A nanobody against a Thermococcaceae phosphoesterase

The target, a phosphoesterase from Thermococcaceae: MLIGVLSDTHFPKAYFPDRVLRFFEEKKVKYIIHAGDITEKQLLDLLESVAPVIAVKGNADRIDLPEEETLKVQGKLILVLHGHNFLSLDTQNLTYKALEEDADILIFGHTHRPYYNKITAMGKEVVLLNPGSPTLPRMSEPTVAILNVGRDIDVTFHVVWKI

The starting binder, a nanobody (VHH): QVQLQESGGGLVQAGGSLRLSCAVSGSSFSSNDMGWYRQAPGKQREFVASILSDGITNYRDSVKGRFTISRDNAKNTVYLQMNSLKPEDTAVYYCNADDSGGGFPTPDDDYWGQGTQVTVSS

Folding the sequences together gives this model.
Amino acid sequence: MLIGVLSDTHFPKAYFPDRVLRFFEEKKVKYIIHAGDITEKQLLDLLESVAPVIAVKGNADRIDLPEEETLKVQGKLILVLHGHNFLSLDTQNLTYKALEEDADILIFGHTHRPYYNKITAMGKEVVLLNPGSPTLPRMSEPTVAILNVGRDIDVTFHVVWKI
Amino acid sequence: QVQLQESGGGLVQAGGSLRLSCAVSGSSFSSNDMGWYRQAPGKQREFVASILSDGITNYRDSVKGRFTISRDNAKNTVYLQMNSLKPEDTAVYYCNADDSGGGFPTPDDDYWGQGTQVTVSS
Repeated sequence: MLIGVLSDTHFPKAYFPDRVLRFFEEKKVKYIIHAGDITEKQLLDLLESVAPVIAVKGNADRIDLPEEETLKVQGKLILVLHGHNFLSLDTQNLTYKALEEDADILIFGHTHRPYYNKITAMGKEVVLLNPGSPTLPRMSEPTVAILNVGRDIDVTFHVVWKI
Repeated sequence: QVQLQESGGGLVQAGGSLRLSCAVSGSSFSSNDMGWYRQAPGKQREFVASILSDGITNYRDSVKGRFTISRDNAKNTVYLQMNSLKPEDTAVYYCNADDSGGGFPTPDDDYWGQGTQVTVSS
């Protein structure tokens, strides 16, 4: 099952490239996950035209969104949060949060940097995923991610200008 | 106080070269991730290149093979060597530093220089 993943779009202050929508449509993603800092509902409406959207509230958001969301697909539990509420945003705290919630995948934002890691802790394997930002990247090119959930969990990063 | 000062900008003909420098003071430079960004008039600021504290480099695709980022930890300075310059490289170039102190850096952990103008004439 393919899921489109993005974060930290900061629309409309940052220009959102239409090619991201076409890319998720061409991939036939079943869901789109937005890990926060959106910031206007018009962007969510654009994403909804492609697939059902799961979105969480980031620190820059004023729209009414939950702080965290979950999605269960293919027997995997996905936890989505932005990351701004952690005292320290690091691998250890994210891993413990995922274990506390019994999540197989934790998707976060806030850093504007793509990040992928697969960590085994307390006998459980947890995937940590940050898609980066398609509009305001930090120390990297602008990206989105494709999450493939099945028996295995696979993640690919896609530079916006190459898609 | 962390301060970033860019230098080395100017006017150059297409096909020419420039070397930008960014001197960092008030920080433990060797632990910082360093980046270059640029902004042309009427456009959004865009990523150009980065060099992380562990030496990993990243480049915008349009500058790969033409630009080289490097750092000198003894001089607390990051460099951008720009070769084969094109008119589309015309922009204000900004230096940026992230403090990588133990976790994922966030937007609240960075510092910016004032910028240096690069103008590439045809």

Every structure and outcome here is a computed prediction, untested by experiment. Residues are numbered sequentially along each chain, not by an antibody scheme.

The site is built mostly from loops. The target's R113 and R138 form a basic patch, met by the binder's D33, D98 and D110. Nearby, the target's M139 packs against the binder's F47 and S50, and its backbone hydrogen-bonds to the binder's Y37 and S50. A largely hydrophobic pocket, lined by the target's L89, D90, L94, F108, T111 and Y115, holds F104 from CDR3, the third of the binder's variable loops.

Each design changes residues of the incumbent, the best binder so far, and is compared with it. The starting nanobody is the first incumbent.

(1) G35→T enlarges a CDR1 residue that grazes the target's M139, and D110→S removes a CDR3 acid that packs and pairs with the target's R138. Predicted binding is much weaker, and the binder cannot be placed reliably. The lost salt bridge may contribute, as may a branched side chain where glycine needed no room.

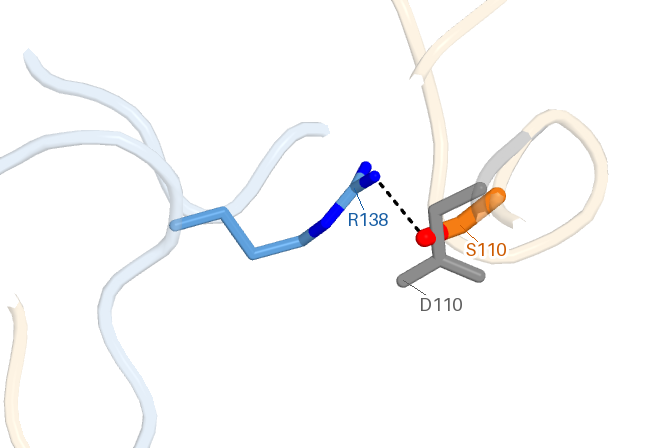
D110→S beside the target's R138, with the old side chain in gray, the new one in orange and the target residue in blue. In every panel, a dashed line is a polar contact in that particular model; some don't hold up in repeat predictions, and the text doesn't count them.

(2) D33→Y replaces the CDR1 acid paired with the target's R113, while T106→Y replaces a CDR3 residue resting on the target's H110. The modelled interface deteriorates sharply, leaving no dependable arrangement to inspect. Tyrosine cannot supply aspartate's charge, and either ring may be too bulky.

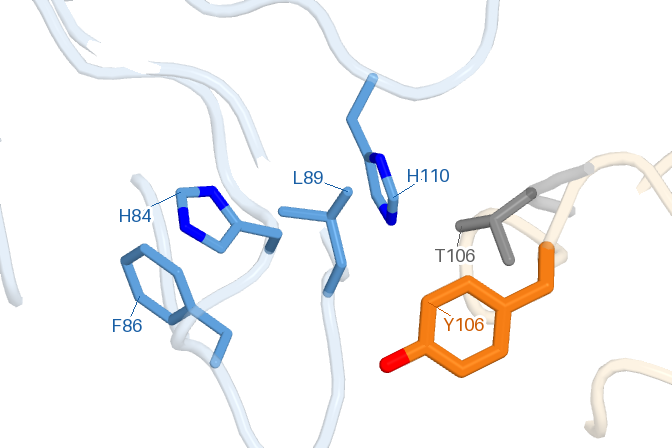
T106→Y among the target's H84, F86, L89 and H110.

(3) D33→Y again removes a partner of the target's R113, now with N96→Q, which lengthens a CDR3 residue in marginal contact with the target's R138 and M139. The pair is predicted to destabilize the complex greatly, and the binder's position becomes uncertain. Suspicion falls on the change shared with design 2, although it is not tested alone.

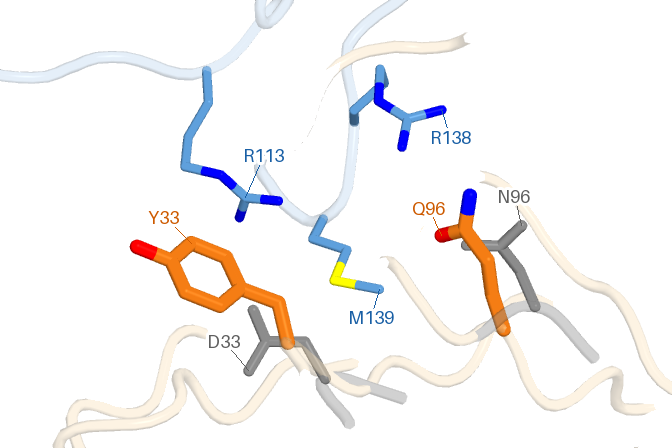
D33→Y and N96→Q with the target's R113, R138 and M139.

(4) M34→V shortens a CDR1 residue that only brushes the target's M139, and G102→L adds a side chain at a CDR3 position with no consistent target contact. Predicted binding is improved, and this design becomes the incumbent. Neither new residue engages the target more than its predecessor, but the binder's D33 now packs against the target's M139. An indirect effect on loop shape is plausible, though the contacts do not reveal which change matters.

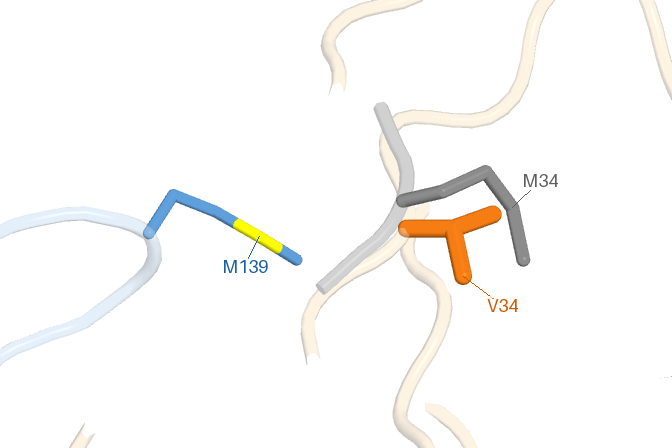
M34→V near the target's M139.

(5) D33→F gives up the acid that pairs with the target's R113 and lies against its M139. With it comes G103→K, at a CDR3 glycine skimming the target's L89 and D90. Predicted binding is greatly reduced, and no credible placement emerges. Another aromatic at position 33 has fared badly, suggesting a need for the small acid, although lysine could also disturb CDR3.

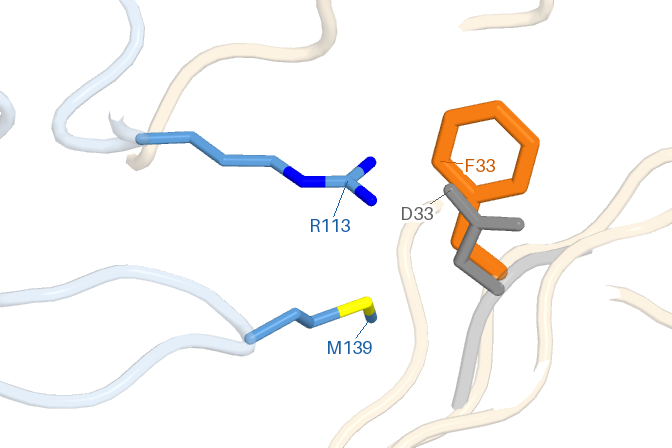
D33→F with the target's R113 and M139.

(6) S50→D alters the CDR2 serine that hydrogen-bonds to the backbone of the target's M139. F104→I alters the pocket residue, which in the incumbent also touches the target's T91 and bonds backbone to backbone with its L89. The modelled interface deteriorates severely, and the new contacts cannot be assigned. A carboxylate may be costly to bury beside methionine, and isoleucine may fill the pocket less well than a flat ring.

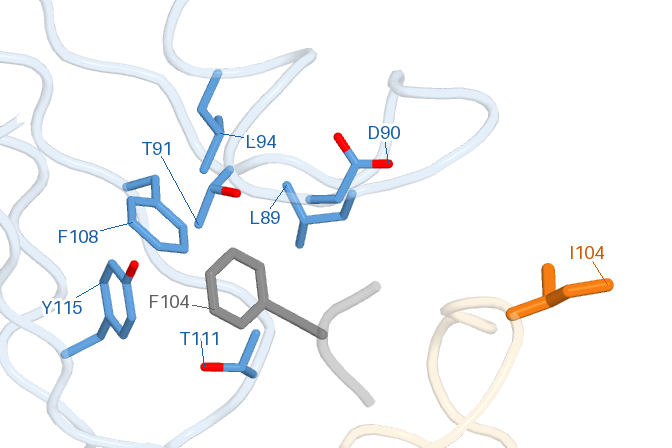
F104→I, laid onto the incumbent's pose, among the target's L89, L94, F108 and Y115.

(7) S50→F removes the hydroxyl beside the target's M139, while F104→Y adds one to the ring lying against the target's L89, L94 and F108. Predicted binding is far weaker, with no trustworthy model of the complex. Phenylalanine may crowd a space suited to serine, or the tyrosine hydroxyl may lack a partner in the pocket.

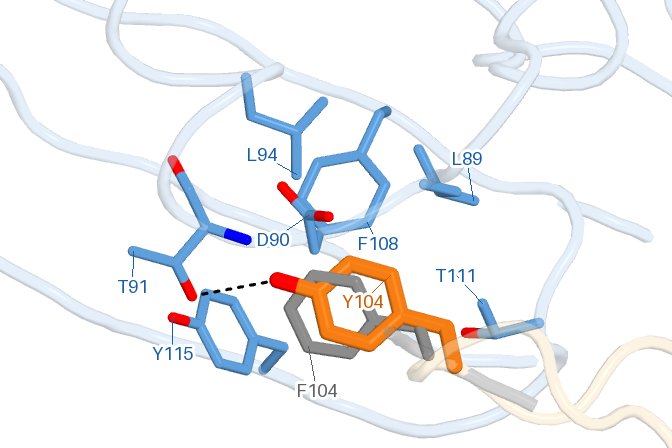
F104→Y with the target's L89, L94, F108, T111 and Y115.

(8) The pocket change F104→Y is paired with G35→F, at the glycine just touching the target's M139. Together they are predicted to destabilize the complex markedly, and its geometry is left unresolved. Tyrosine may be unsuitable, but both designs containing it also put a large ring near the target's M139, which could itself explain the losses.

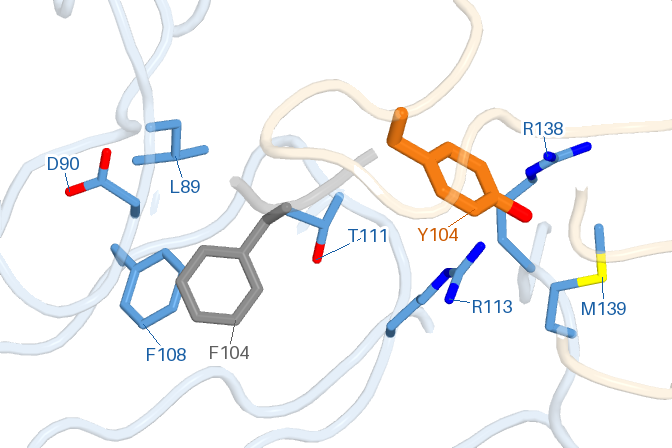
F104→Y, superimposed on the incumbent's pose, with target residues including L89, F108, T111 and R113.

(9) G103→S replaces the glycine at the edge of the target's L89 and D90, and F104→R replaces the neighbouring ring in the pocket. Predicted binding is sharply reduced, and the binder finds no convincing position. Burying a charge among hydrophobic side chains is probably costly, and serine may restrict a turn that glycine allows.

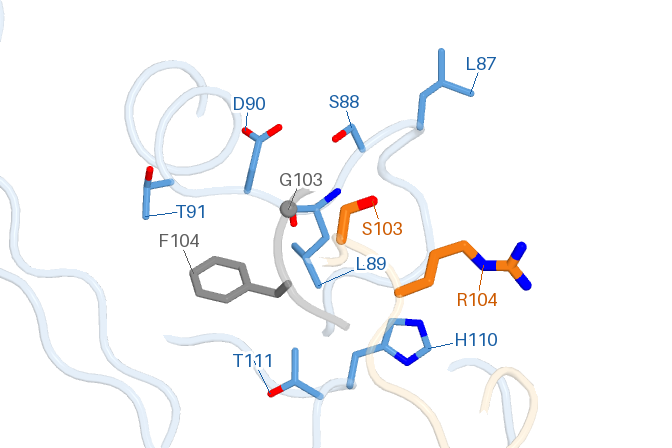
F104→R and G103→S, laid onto the incumbent's pose, beside the target's L87 to T91, H110 and T111.

(10) S50→Y replaces the serine bonded to the target's M139 backbone, and D98→Y replaces a CDR3 acid paired with the target's R113. Predicted binding is much weaker, and no reliable contacts can be read. Crowding at position 50 and loss of the salt bridge are both plausible causes.

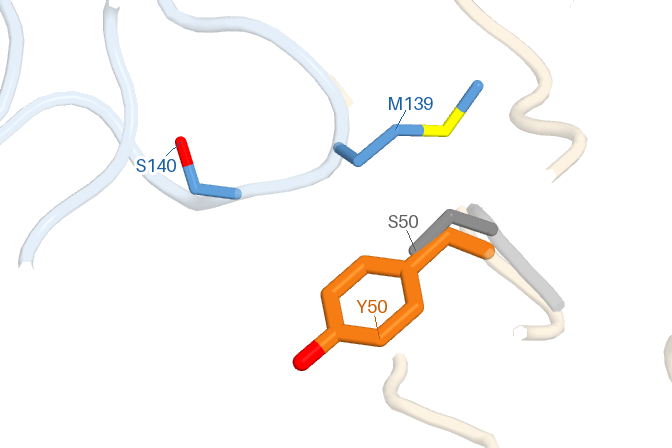
S50→Y beside the target's M139 and S140.

(11) N96→G deletes a side chain that, in the incumbent, hydrogen-bonds to the target's R138. P107→E replaces a CDR3 proline seated against the target's T111 and H112. The modelled interface deteriorates greatly. E107 hydrogen-bonds to the target's N59, but G96 merely grazes the target's M139, and the binder's P105 no longer packs against the target's R113. The new bond apparently cannot offset the lost contacts and perhaps a looser loop.

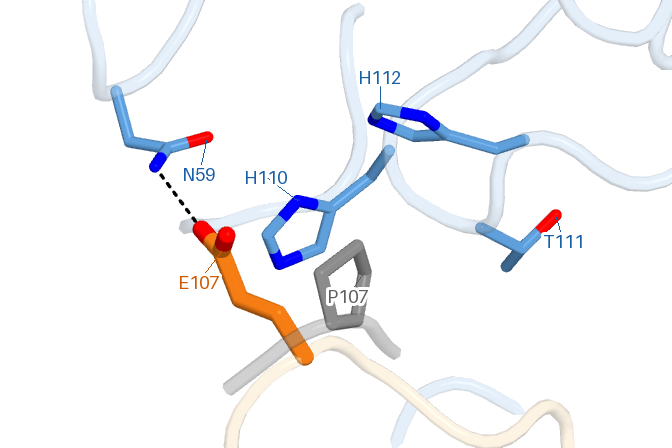
P107→E with the target's N59, H110, T111 and H112.

(12) P105→A trims the CDR3 proline lying against the target's R113, and D110→G removes the acid that packs and pairs with its R138. Predicted binding is reduced. A105 only brushes the target's T111 and R138, and G110 scarcely reaches that arginine. The backbone of the binder's T106 gains a hydrogen bond to the target's R138, seemingly too little to replace the packing and salt bridge.

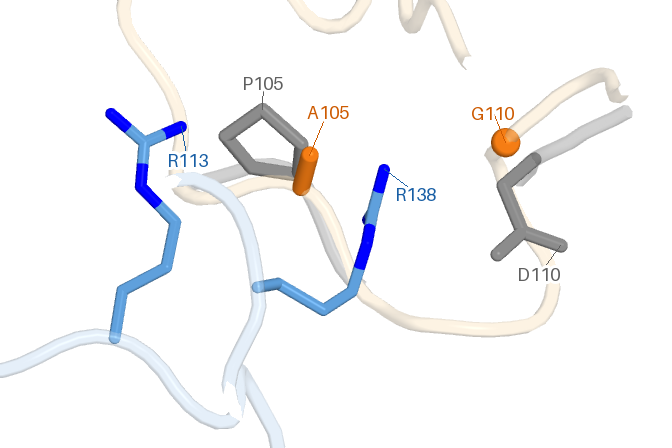
P105→A and D110→G with the target's R113 and R138.

(13) L52→S shrinks a CDR2 leucine packed against the target's M139, and D98→V removes a charge facing its R113. The changes are predicted to destabilize the complex. S52 makes no lasting contact, and V98 only skims those target residues. The binder's D33 and P105 also lose their packing, so reduced cover over the methionine and poorer charge pairing probably both matter.

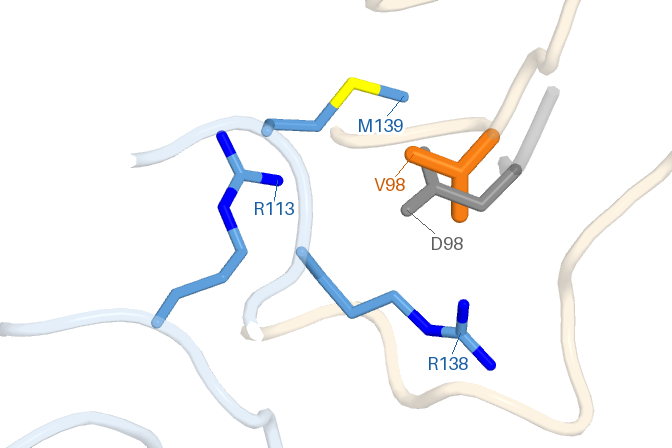
D98→V near the target's R113, R138 and M139.

(14) D98→E lengthens the acid paired with the target's R113, and T106→M lengthens the residue resting on its H110. The modelled interface improves, making this design the incumbent. E98 bridges the target's R113 and R138 and packs against its M139, while M106 reaches the target's L89 as well as H110. Extra reach may help at either position, and the two effects cannot be separated.

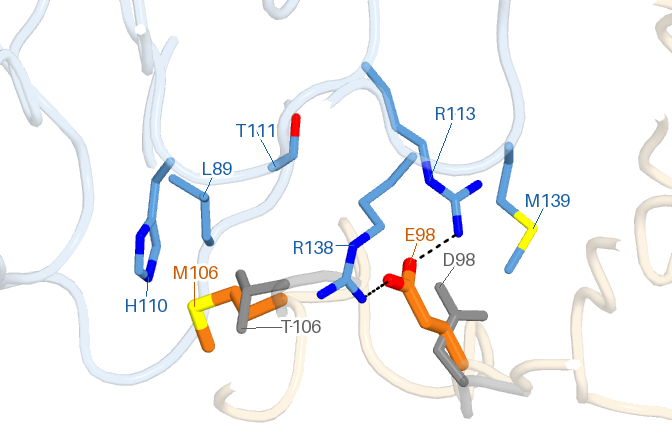
D98→E and T106→M with the target's L89, H110, R113, R138 and M139.

(15) F104→W enlarges the ring in the pocket, and M106→T restores threonine where methionine touches the target's L89 and H110. Predicted binding is stronger, and this design takes over as incumbent. W104 keeps the same pocket neighbours and the backbone bond to the target's L89, while T106 retains only the contact with its H110. Elsewhere, the binder's E98 packs against the target's R138, and hydrogen bonds appear from the binder's L102 backbone to the target's S88 and from the binder's D108 to the target's H110. The indole may fill the pocket more fully and settle the loop, though the returning threonine could share the credit.

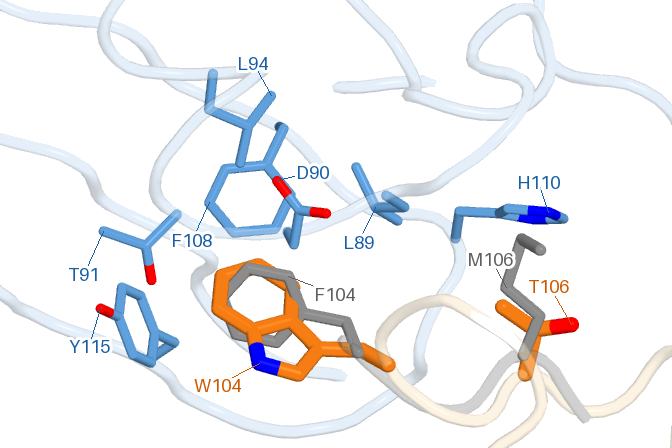
F104→W and M106→T among the target's L89, L94, F108, H110 and Y115.

(16) G35→Y puts a ring on the glycine close to the target's M139, and Y59→F removes a hydroxyl from a CDR2 residue in faint contact with its E141. Predicted binding is greatly reduced, and the binder's placement is uncertain. Every larger residue tried at position 35 has accompanied a large loss, which suggests a lack of room.

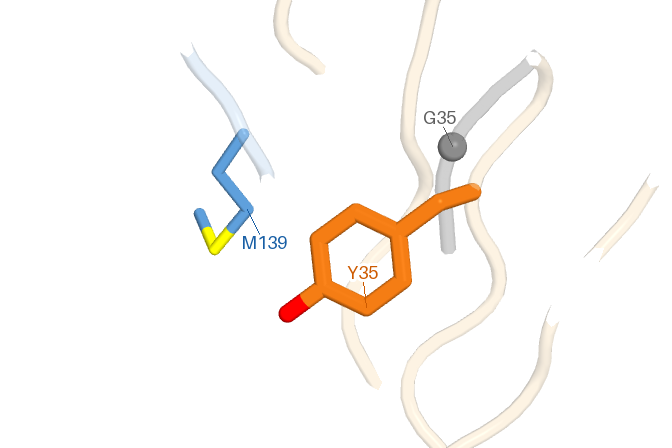
G35→Y beside the target's M139.

(17) V34→M restores methionine at a position grazing the target's M139, and D110→E lengthens an acid paired with its R138. The modelled interface deteriorates sharply. Both new residues keep those contacts, but the binder's N58, L102 and D108 lose their hydrogen bonds to the target's M139, S88 and H110, respectively. Either change may shift the loops, since the local contacts alone do not explain the loss.

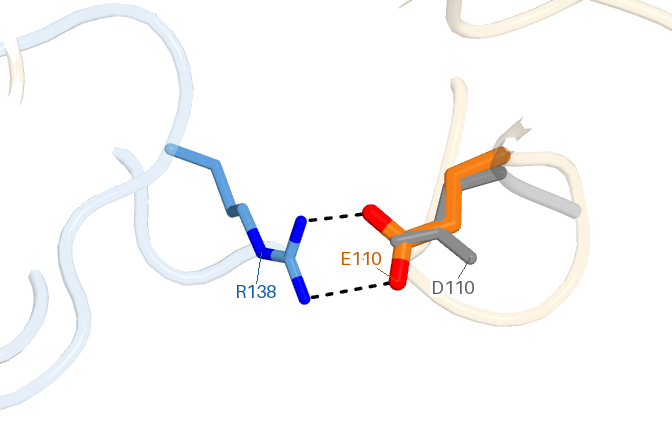
D110→E beside the target's R138.

Design 15 is the best overall. It carries M34→V, D98→E, G102→L and F104→W, with position 106 back at threonine. Its interface is modelled with confidence, and its predicted binding is far stronger than that of the starting nanobody.

Its sequence: QVQLQESGGGLVQAGGSLRLSCAVSGSSFSSNDVGWYRQAPGKQREFVASILSDGITNYRDSVKGRFTISRDNAKNTVYLQMNSLKPEDTAVYYCNAEDSGLGWPTPDDDYWGQGTQVTVSS

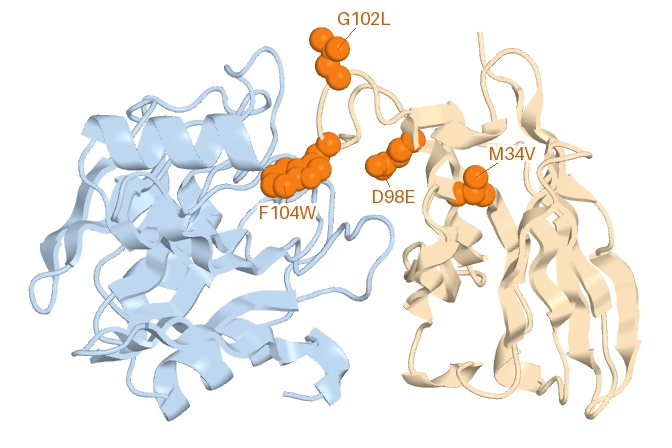
The whole final complex, with the target in pale blue, the binder in pale orange and the side chains that differ from the start as orange spheres.

The predictions favor a binder that meets the target's R113 and R138 with acids of suitable length: aspartate at 33 and 110, and glutamate at 98. In the pocket around the target's L89 they favor a large, mostly nonpolar aromatic at 104, tryptophan in the best design. The surrounding loop holds the target's S88 through the backbone of binder residues 102 and 103, and the target's H110 to H112 through the binder's T106, P107 and D108. Around the target's M139, they favor hydrogen bonds from the binder's Y37, S50 and N58, hydrophobic cover from its F47 and L52, and glycine at 35, with valine retained at 34.

They disfavor aromatics in place of the acids, added bulk at 35, bulk or charge at 50, and loss of the CDR3 prolines. Isoleucine, tyrosine and arginine at 104 appear only in designs with much weaker predicted binding. Because every change came with another, each preference remains an inference from paired changes.